# Mutating a minibinder against a Nocardioides cytoplasmic protein

The target is a cytoplasmic protein from Nocardioides, or possibly one domain of it.

Target sequence: MLQEQRATAVVNRVKRAQGQLAGVLRMIEEGRDVDAVLHQVKAVSAAIDRVGFALVAQEWSKHVDDDSVGTDELARLEKLVLGLS

Starting binder: SKKEKKEAEKRLVRELLRKEIGNLEFVDYVKDLIEKEGKSEDEAIKLGVEELIEIFKEDGTINVLGFSSVEEMKELIIEIVKLN

The predicted pose of the binder on its target:
């Protein structure tokens, strides 16, 4: 249940980023003002970052009920989070 | 140990929430409330936290991070923003 919700969130965040990036392309093709295009580019970057957050949460959920998983695996995930923008 | 695992999980959730908050430019939002609307720092932080809660409820971040309730998430948000 929780793991399925997290997997769905990853896919949905990717889809949101895809739609926003398509919007950037459309704005460029339409000759939109550069500051408007750059604003939307920043929005795409933020949306992609959120995919990373959800991916780490999804990977963590695979270990939450497994007592055989040690703190080294969670420390690896924490290091991955610290490396995200 | 189970204790070490629980503490590592708390740190992970805290770092993920910190990233989500930073991604939404909380600091800039609070600064604008103070500078452009004349809010006190305490009031601006309160309003910013309320905005974060609404965003995270709508976009499912509560579930992504595994919070049991909005109240649990709110307490951690306050801890994060007040310590910075």
């Amino acid at each position: 249940m929780l793991q399925e919700q997290r997997a769905t969130a990853v896919v949905n965040r990717v889809k949101r980023a895809q739609g926003q990036l398509a919007g950037v392309l459309r704005m460029i093709e339409e000759g939109r003002d550069v500051d408007a295009v750059l604003h939307q580019v920043k929005a795409v970057s933020a949306a992609i970052d959120r995919v990373g957050f959800a991916l780490v949460a999804q990977e963590w959920s695979k270990h939450v009920d497994d007592d055989s998983v040690g703190t080294d695996e969670l420390a690896r995930l924490e290091k991955l989070v610290l490396g995200l923008s | 140990s189970k204790k070490e695992k629980k503490e590592a999980e708390k740190r992970l959730v805290r770092e993920l929430l910190r990233k989500e908050i930073g991604n939404l430019e909380f600091v800039d939002y609070v600064k604008d409330l103070i500078e452009k609307e004349g809010k006190s720092e305490d009031e601006a932080i309160k309003l910013g936290v309320e905005e974060l809660i609404e965003i995270f409820k709508e976009d499912g971040t509560i579930n992504v991070l595994g919070f049991s309730s909005v109240e649990e998430m709110k307490e951690l948000i306050i801890e994060i923003v007040k310590l910075n």

All structures and binding effects here are computed predictions, not experimental findings.

## E20->N

In the starting design, our baseline, E20 on the binder's first helix forms salt bridges with target R13 and R50 and rests against F53. Would E20->N hurt binding?

Result: Yes, it is predicted to hurt greatly. The mutant has no reliable docked arrangement. Asparagine is shorter and neutral, so it probably cannot hold the two arginines.

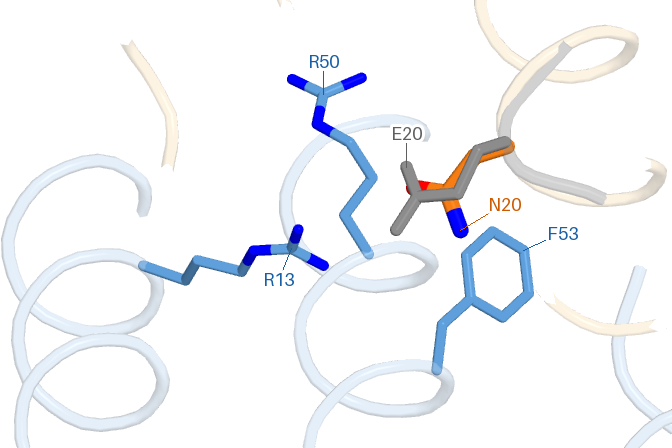
E20->N beside target R13, R50 and F53, with the old side chain gray, the new one orange and target residues blue. Throughout, dashed lines are the polar contacts of just the one model drawn; a bond that most other predictions lack is treated as absent in the text.

## L16->M

Binder L16, also on helix 1, sits against the target's hydrophobic F53, V56, A57 and V81. Is binding preserved, improved or reduced by L16->M?

Result: Reduced, in the prediction. Methionine reaches the same residues, but binder N23 loses its hold on target A46, R50 and F53. A longer, more flexible side chain may seat the helix less well.

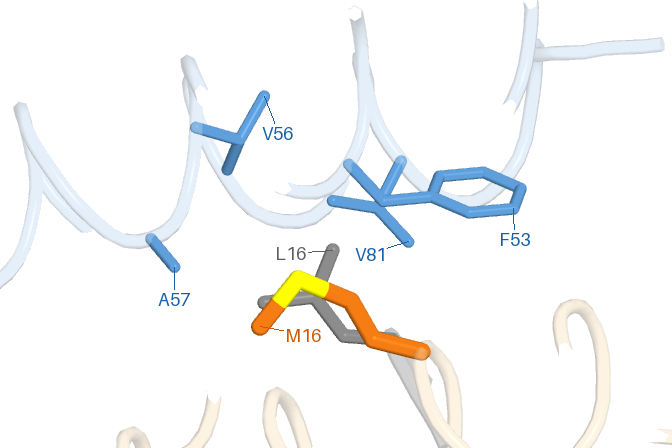
L16->M with target F53, V56, A57 and V81.

## E20->P

E20->P places proline at the binder position that pairs with target R13 and R50. Which binds more strongly, mutant or baseline?

Result: The baseline is predicted to be far stronger. The mutant finds no dependable binding position. Proline removes the charge and probably distorts the helix too.

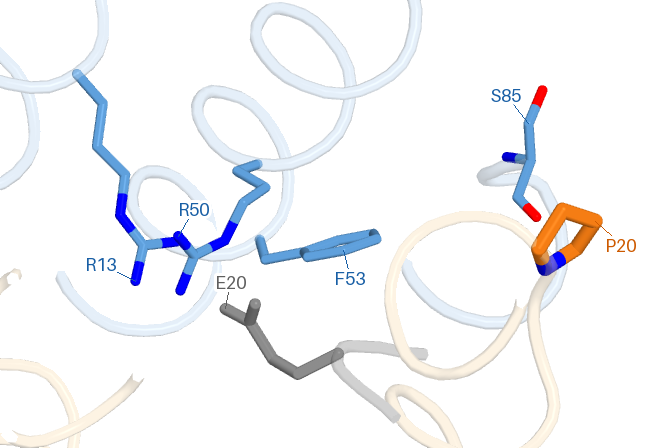
E20->P, laid onto the baseline's pose, with target R13, R50, F53 and S85.

## E4->D

Near the start of helix 1, binder E4 only grazes target T71. Is complex formation favored or disfavored by E4->D?

Result: Neither; it is predicted to be about the same. Aspartate also just brushes T71, so shortening this peripheral side chain seems to cost little.

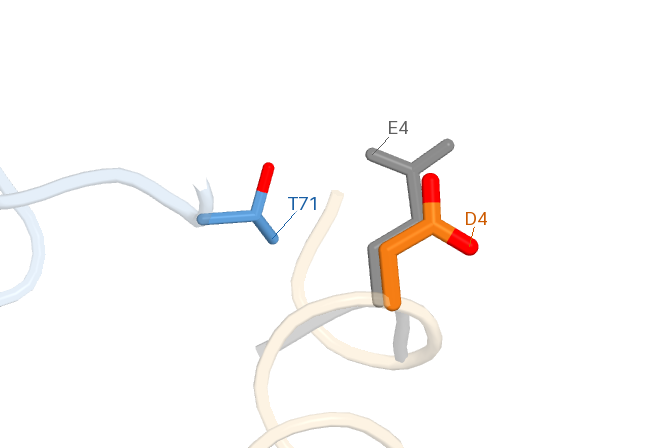
E4->D beside target T71.

## K19->L

Binder K19, on helix 1, lies against target F53 and V81 and hydrogen-bonds to the backbone of L84. Would K19->L hurt binding?

Result: Yes, it is predicted to hurt. Leucine touches target F53 and S85 but gives up V81 and the hydrogen bond, and binder N23 loses contact with target R50. Its branched bulk may fit poorly here.

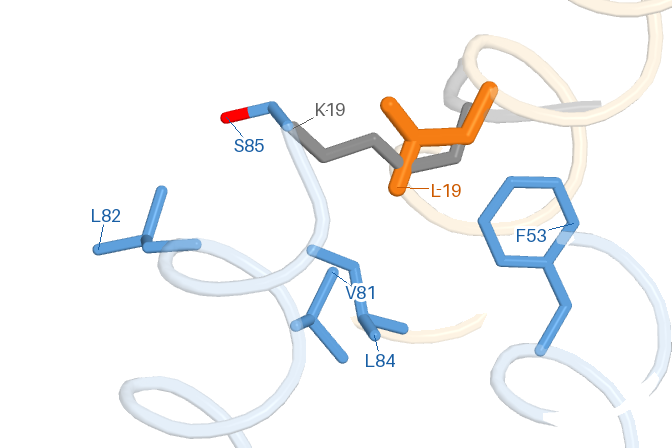
K19->L with target F53, V81, L82, L84 and S85.

## N23->H

Further along helix 1, binder N23 hydrogen-bonds to the backbone of target A46 and touches A46, R50 and F53. Does N23->H preserve, improve or reduce binding?

Result: Predicted binding is preserved. Histidine touches the same residues and moves the hydrogen bond to target D49, apparently an even trade.

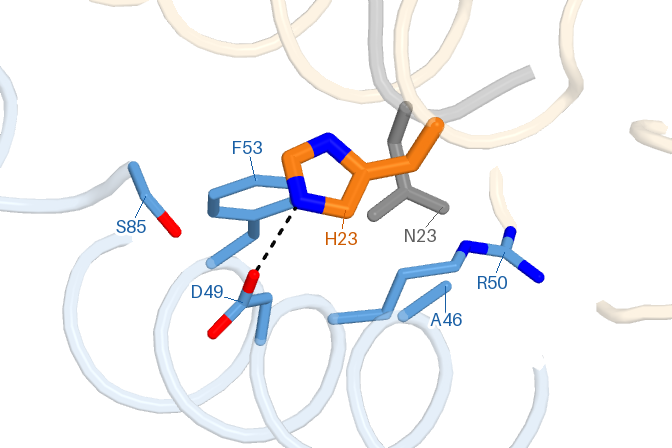
N23->H with target A46, D49, R50 and F53.

## L16->A

L16->A leaves only a methyl group where the binder meets target F53, V56, A57 and V81. How does this mutant rank against the baseline?

Result: The baseline is expected to bind far more strongly. No convincing complex emerges for the mutant, probably because alanine leaves the hydrophobic patch unfilled.

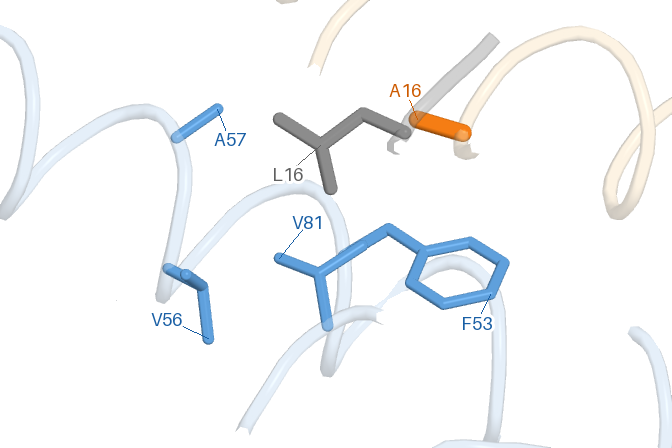
L16->A with target F53, V56, A57 and V81.

## L16->I

L16->I keeps the size of the binder side chain on that same patch but moves its branch nearer the backbone. Does this favor or disfavor the complex?

Result: Neither; the computed outcome is about the same, and the baseline keeps leucine. Isoleucine retains only target V81, while binder E9 and K19 pick up target L74 and L82. These gains may offset a poorer fit.

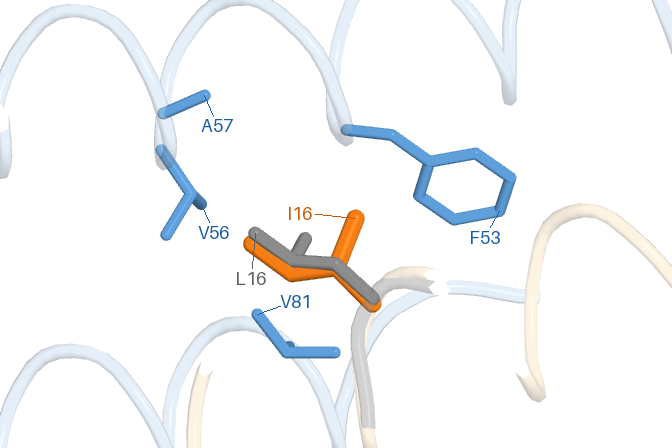
L16->I with target F53, V56, A57 and V81.

## E4->N

E4->N removes the charge from the binder residue that skims target T71. Would that hurt binding?

Result: No, likely no real effect on predicted binding. Asparagine makes no lasting target contact, suggesting that neither the charge nor the touch matters much.

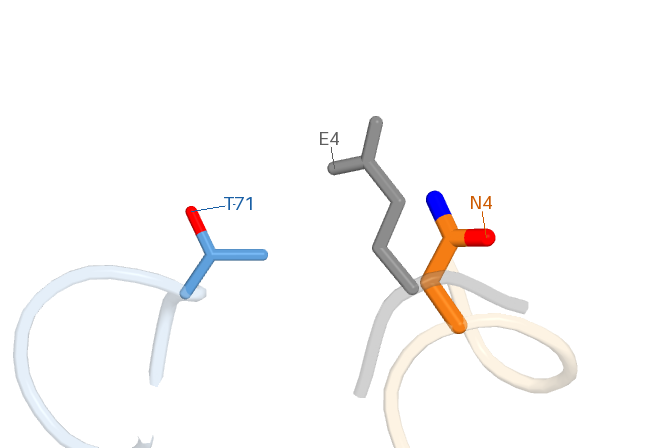
E4->N near target T71.

## E4->L

With E4->L, the binder's marginal contact with target T71 becomes hydrophobic. Is binding preserved, improved or reduced?

Result: Preserved, as modelled. Leucine only brushes target T71 and L74, probably burying too little surface to help. Binder K5 loses a hydrogen bond to the backbone of target H63 without evident cost.

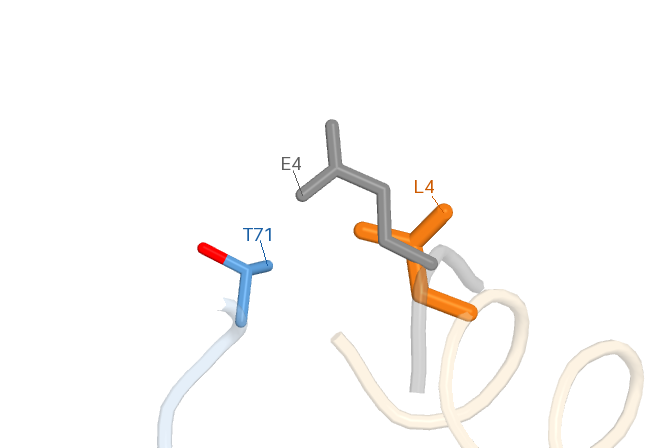
E4->L near target T71.

## R11->M

Binder R11, on helix 1, forms a salt bridge with target E78. Which binds more strongly, the R11->M mutant or the baseline?

Result: The baseline is predicted to be stronger. Methionine hardly reaches E78, and binder N23 loses its hydrogen bond to target A46 and its contact with R50. The missing charge pair is the likely cause.

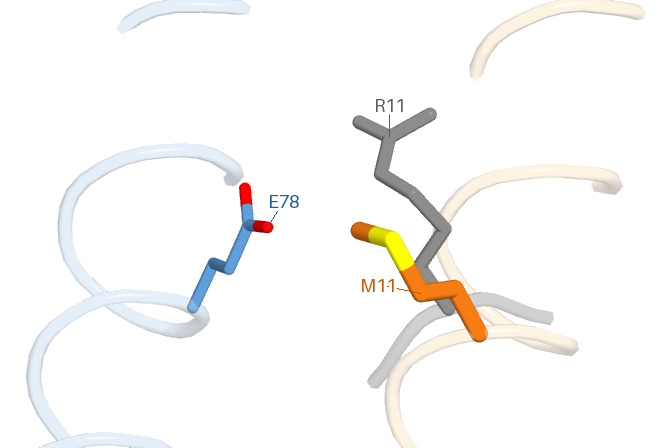
R11->M beside target E78.

## D42->K

Binder D42, on helix 3, has no persistent contact with the target. Does the charge reversal D42->K favor or disfavor the complex?

Result: Neither, in the prediction. Lysine also stays clear of the target, presumably too distant for its charge to matter.

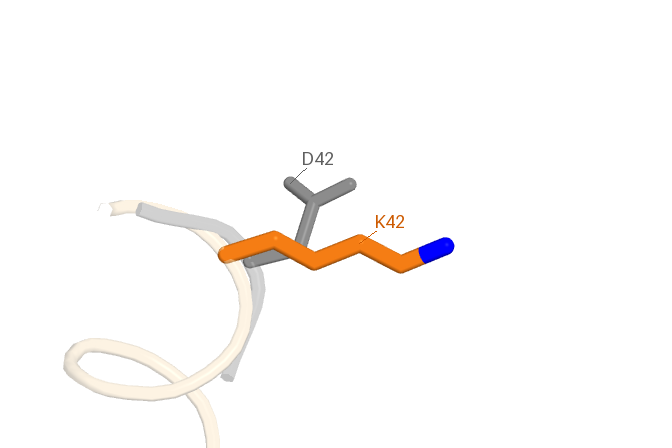
D42->K, with no target residue close enough to draw.

## N23->S

N23->S shrinks the binder residue that touches target A46, R50 and F53 and hydrogen-bonds to A46. Would this hurt binding?

Result: No, it is predicted to help, and this mutant becomes the baseline. Serine touches only R50, while binder E9 and N63 gain contacts with target L74 and Q5. A smaller side chain may let the binder settle better, though the contacts do not establish this.

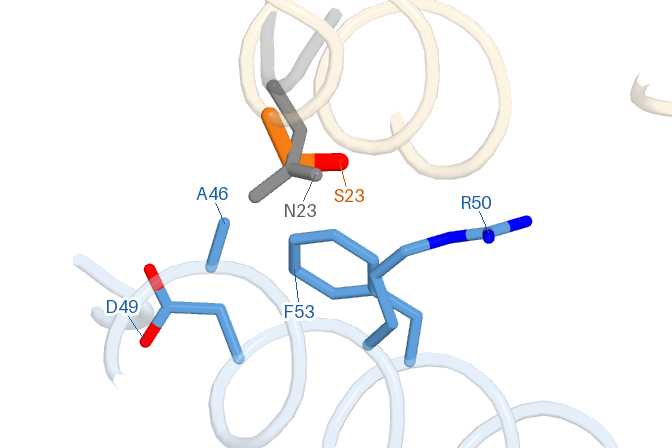
N23->S with target A46, D49, R50 and F53.

## K19->G

The baseline now carries S23. K19->G removes the binder side chain that meets target F53, V81 and the backbone of L84. Is binding preserved, improved or reduced?

Result: Predicted binding improves, and G19 joins S23 in the baseline. Glycine scarcely touches F53, and a salt bridge between binder E25 and target K42 disappears, so the contacts do not explain the gain. Since leucine did worse than lysine, relief of crowding is one possibility.

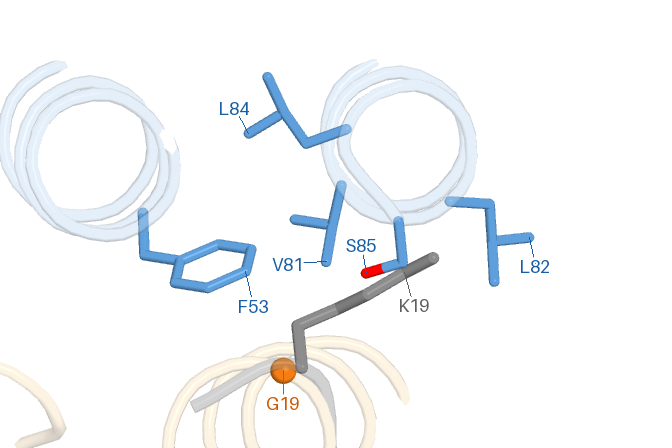
K19->G with target F53, V81, L82, L84 and S85.

## L16->I, revisited

With G19 and S23 in place, binder L16 touches target F53, V56 and V81. How does L16->I rank against this baseline?

Result: The baseline is predicted to bind more strongly. Isoleucine contacts A57 and V81 but misses F53 and V56, and binder E15 loses target L82. The swap was neutral earlier, perhaps because K19 was there to cover F53 and L82.

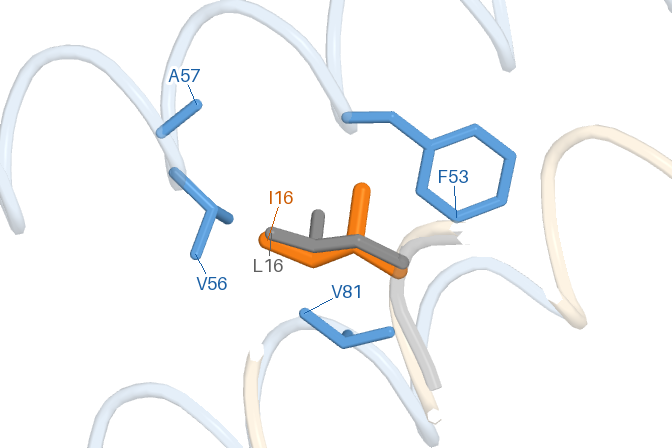
L16->I in the G19, S23 binder, with target F53, V56, A57 and V81.

## E20->N, revisited

Binder E20 still pairs with target R13 and R50 and rests on F53. Does E20->N favor or disfavor the complex in this baseline?

Result: It is predicted to disfavor it strongly. Asparagine keeps F53 and hydrogen-bonds to R50, but both salt bridges vanish and binder S23 loses R50. A neutral hydrogen bond seems a poor substitute for the charge.

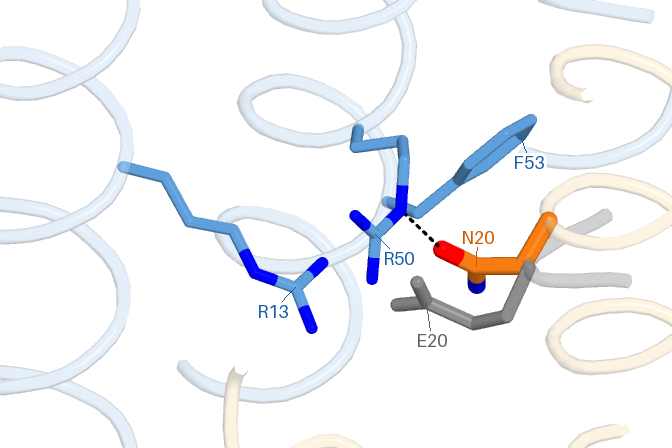
E20->N in the G19, S23 binder, with target R13, R50 and F53.

## T61->I

Binder T61, on helix 4, hydrogen-bonds to target R13 and R50. Would T61->I hurt binding?

Result: Yes, it is predicted to hurt greatly. Isoleucine only grazes R13 and makes neither hydrogen bond. Replacing a hydroxyl with hydrocarbon probably leaves the arginines short of a polar partner.

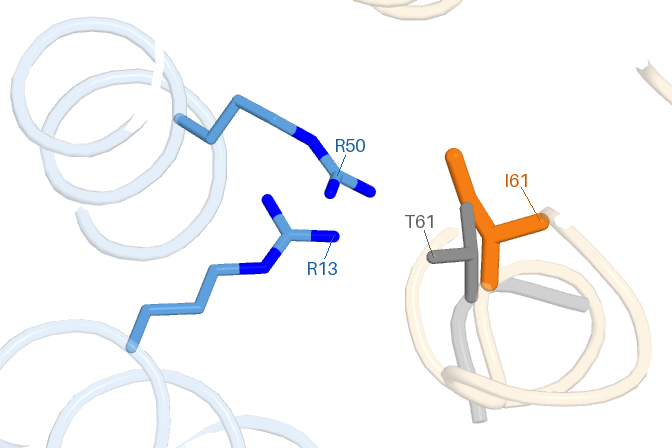
T61->I with target R13 and R50.

## The resulting design

The best design carries N23->S and K19->G. It is predicted to bind far better than the starting binder, with a confidently modelled interface.

Final sequence: SKKEKKEAEKRLVRELLRGEIGSLEFVDYVKDLIEKEGKSEDEAIKLGVEELIEIFKEDGTINVLGFSSVEEMKELIIEIVKLN

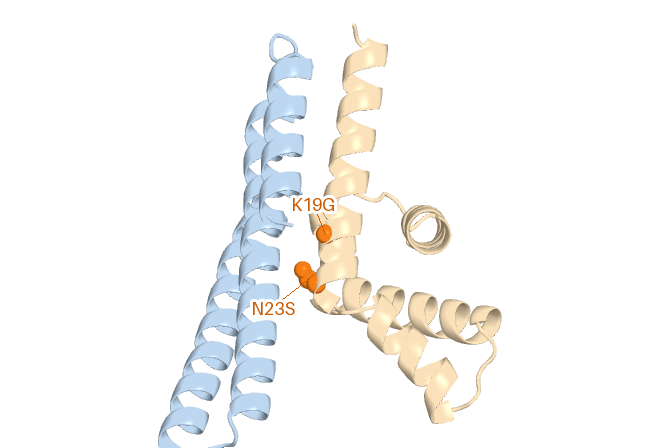
The final complex, with the target pale blue, the binder pale orange and the positions changed from the start as orange spheres.

## What this target wants from a binder

The predictions favor acidic and hydroxyl partners for target R13 and R50. Binder E20 and T61 engage both, and every replacement tried at either position was very costly. Binder D59 also pairs with R50, though it was not mutated.

Along helix 1, they favor leucine at binder position 16, against target F53, V56 and V81, and a positive residue at 11, opposite target E78. Binder L12 extends the hydrophobic contact to target W60 and L77 but is untested. Small residues do best among those tried at binder positions 19 and 23, despite making fewer contacts, while 4 and 42 tolerate the changes tested.

The predictions argue against removing the charge at binder position 20 or 11, losing the hydroxyl at 61, shrinking or reshaping L16, and putting a bulky hydrophobic side chain at 19.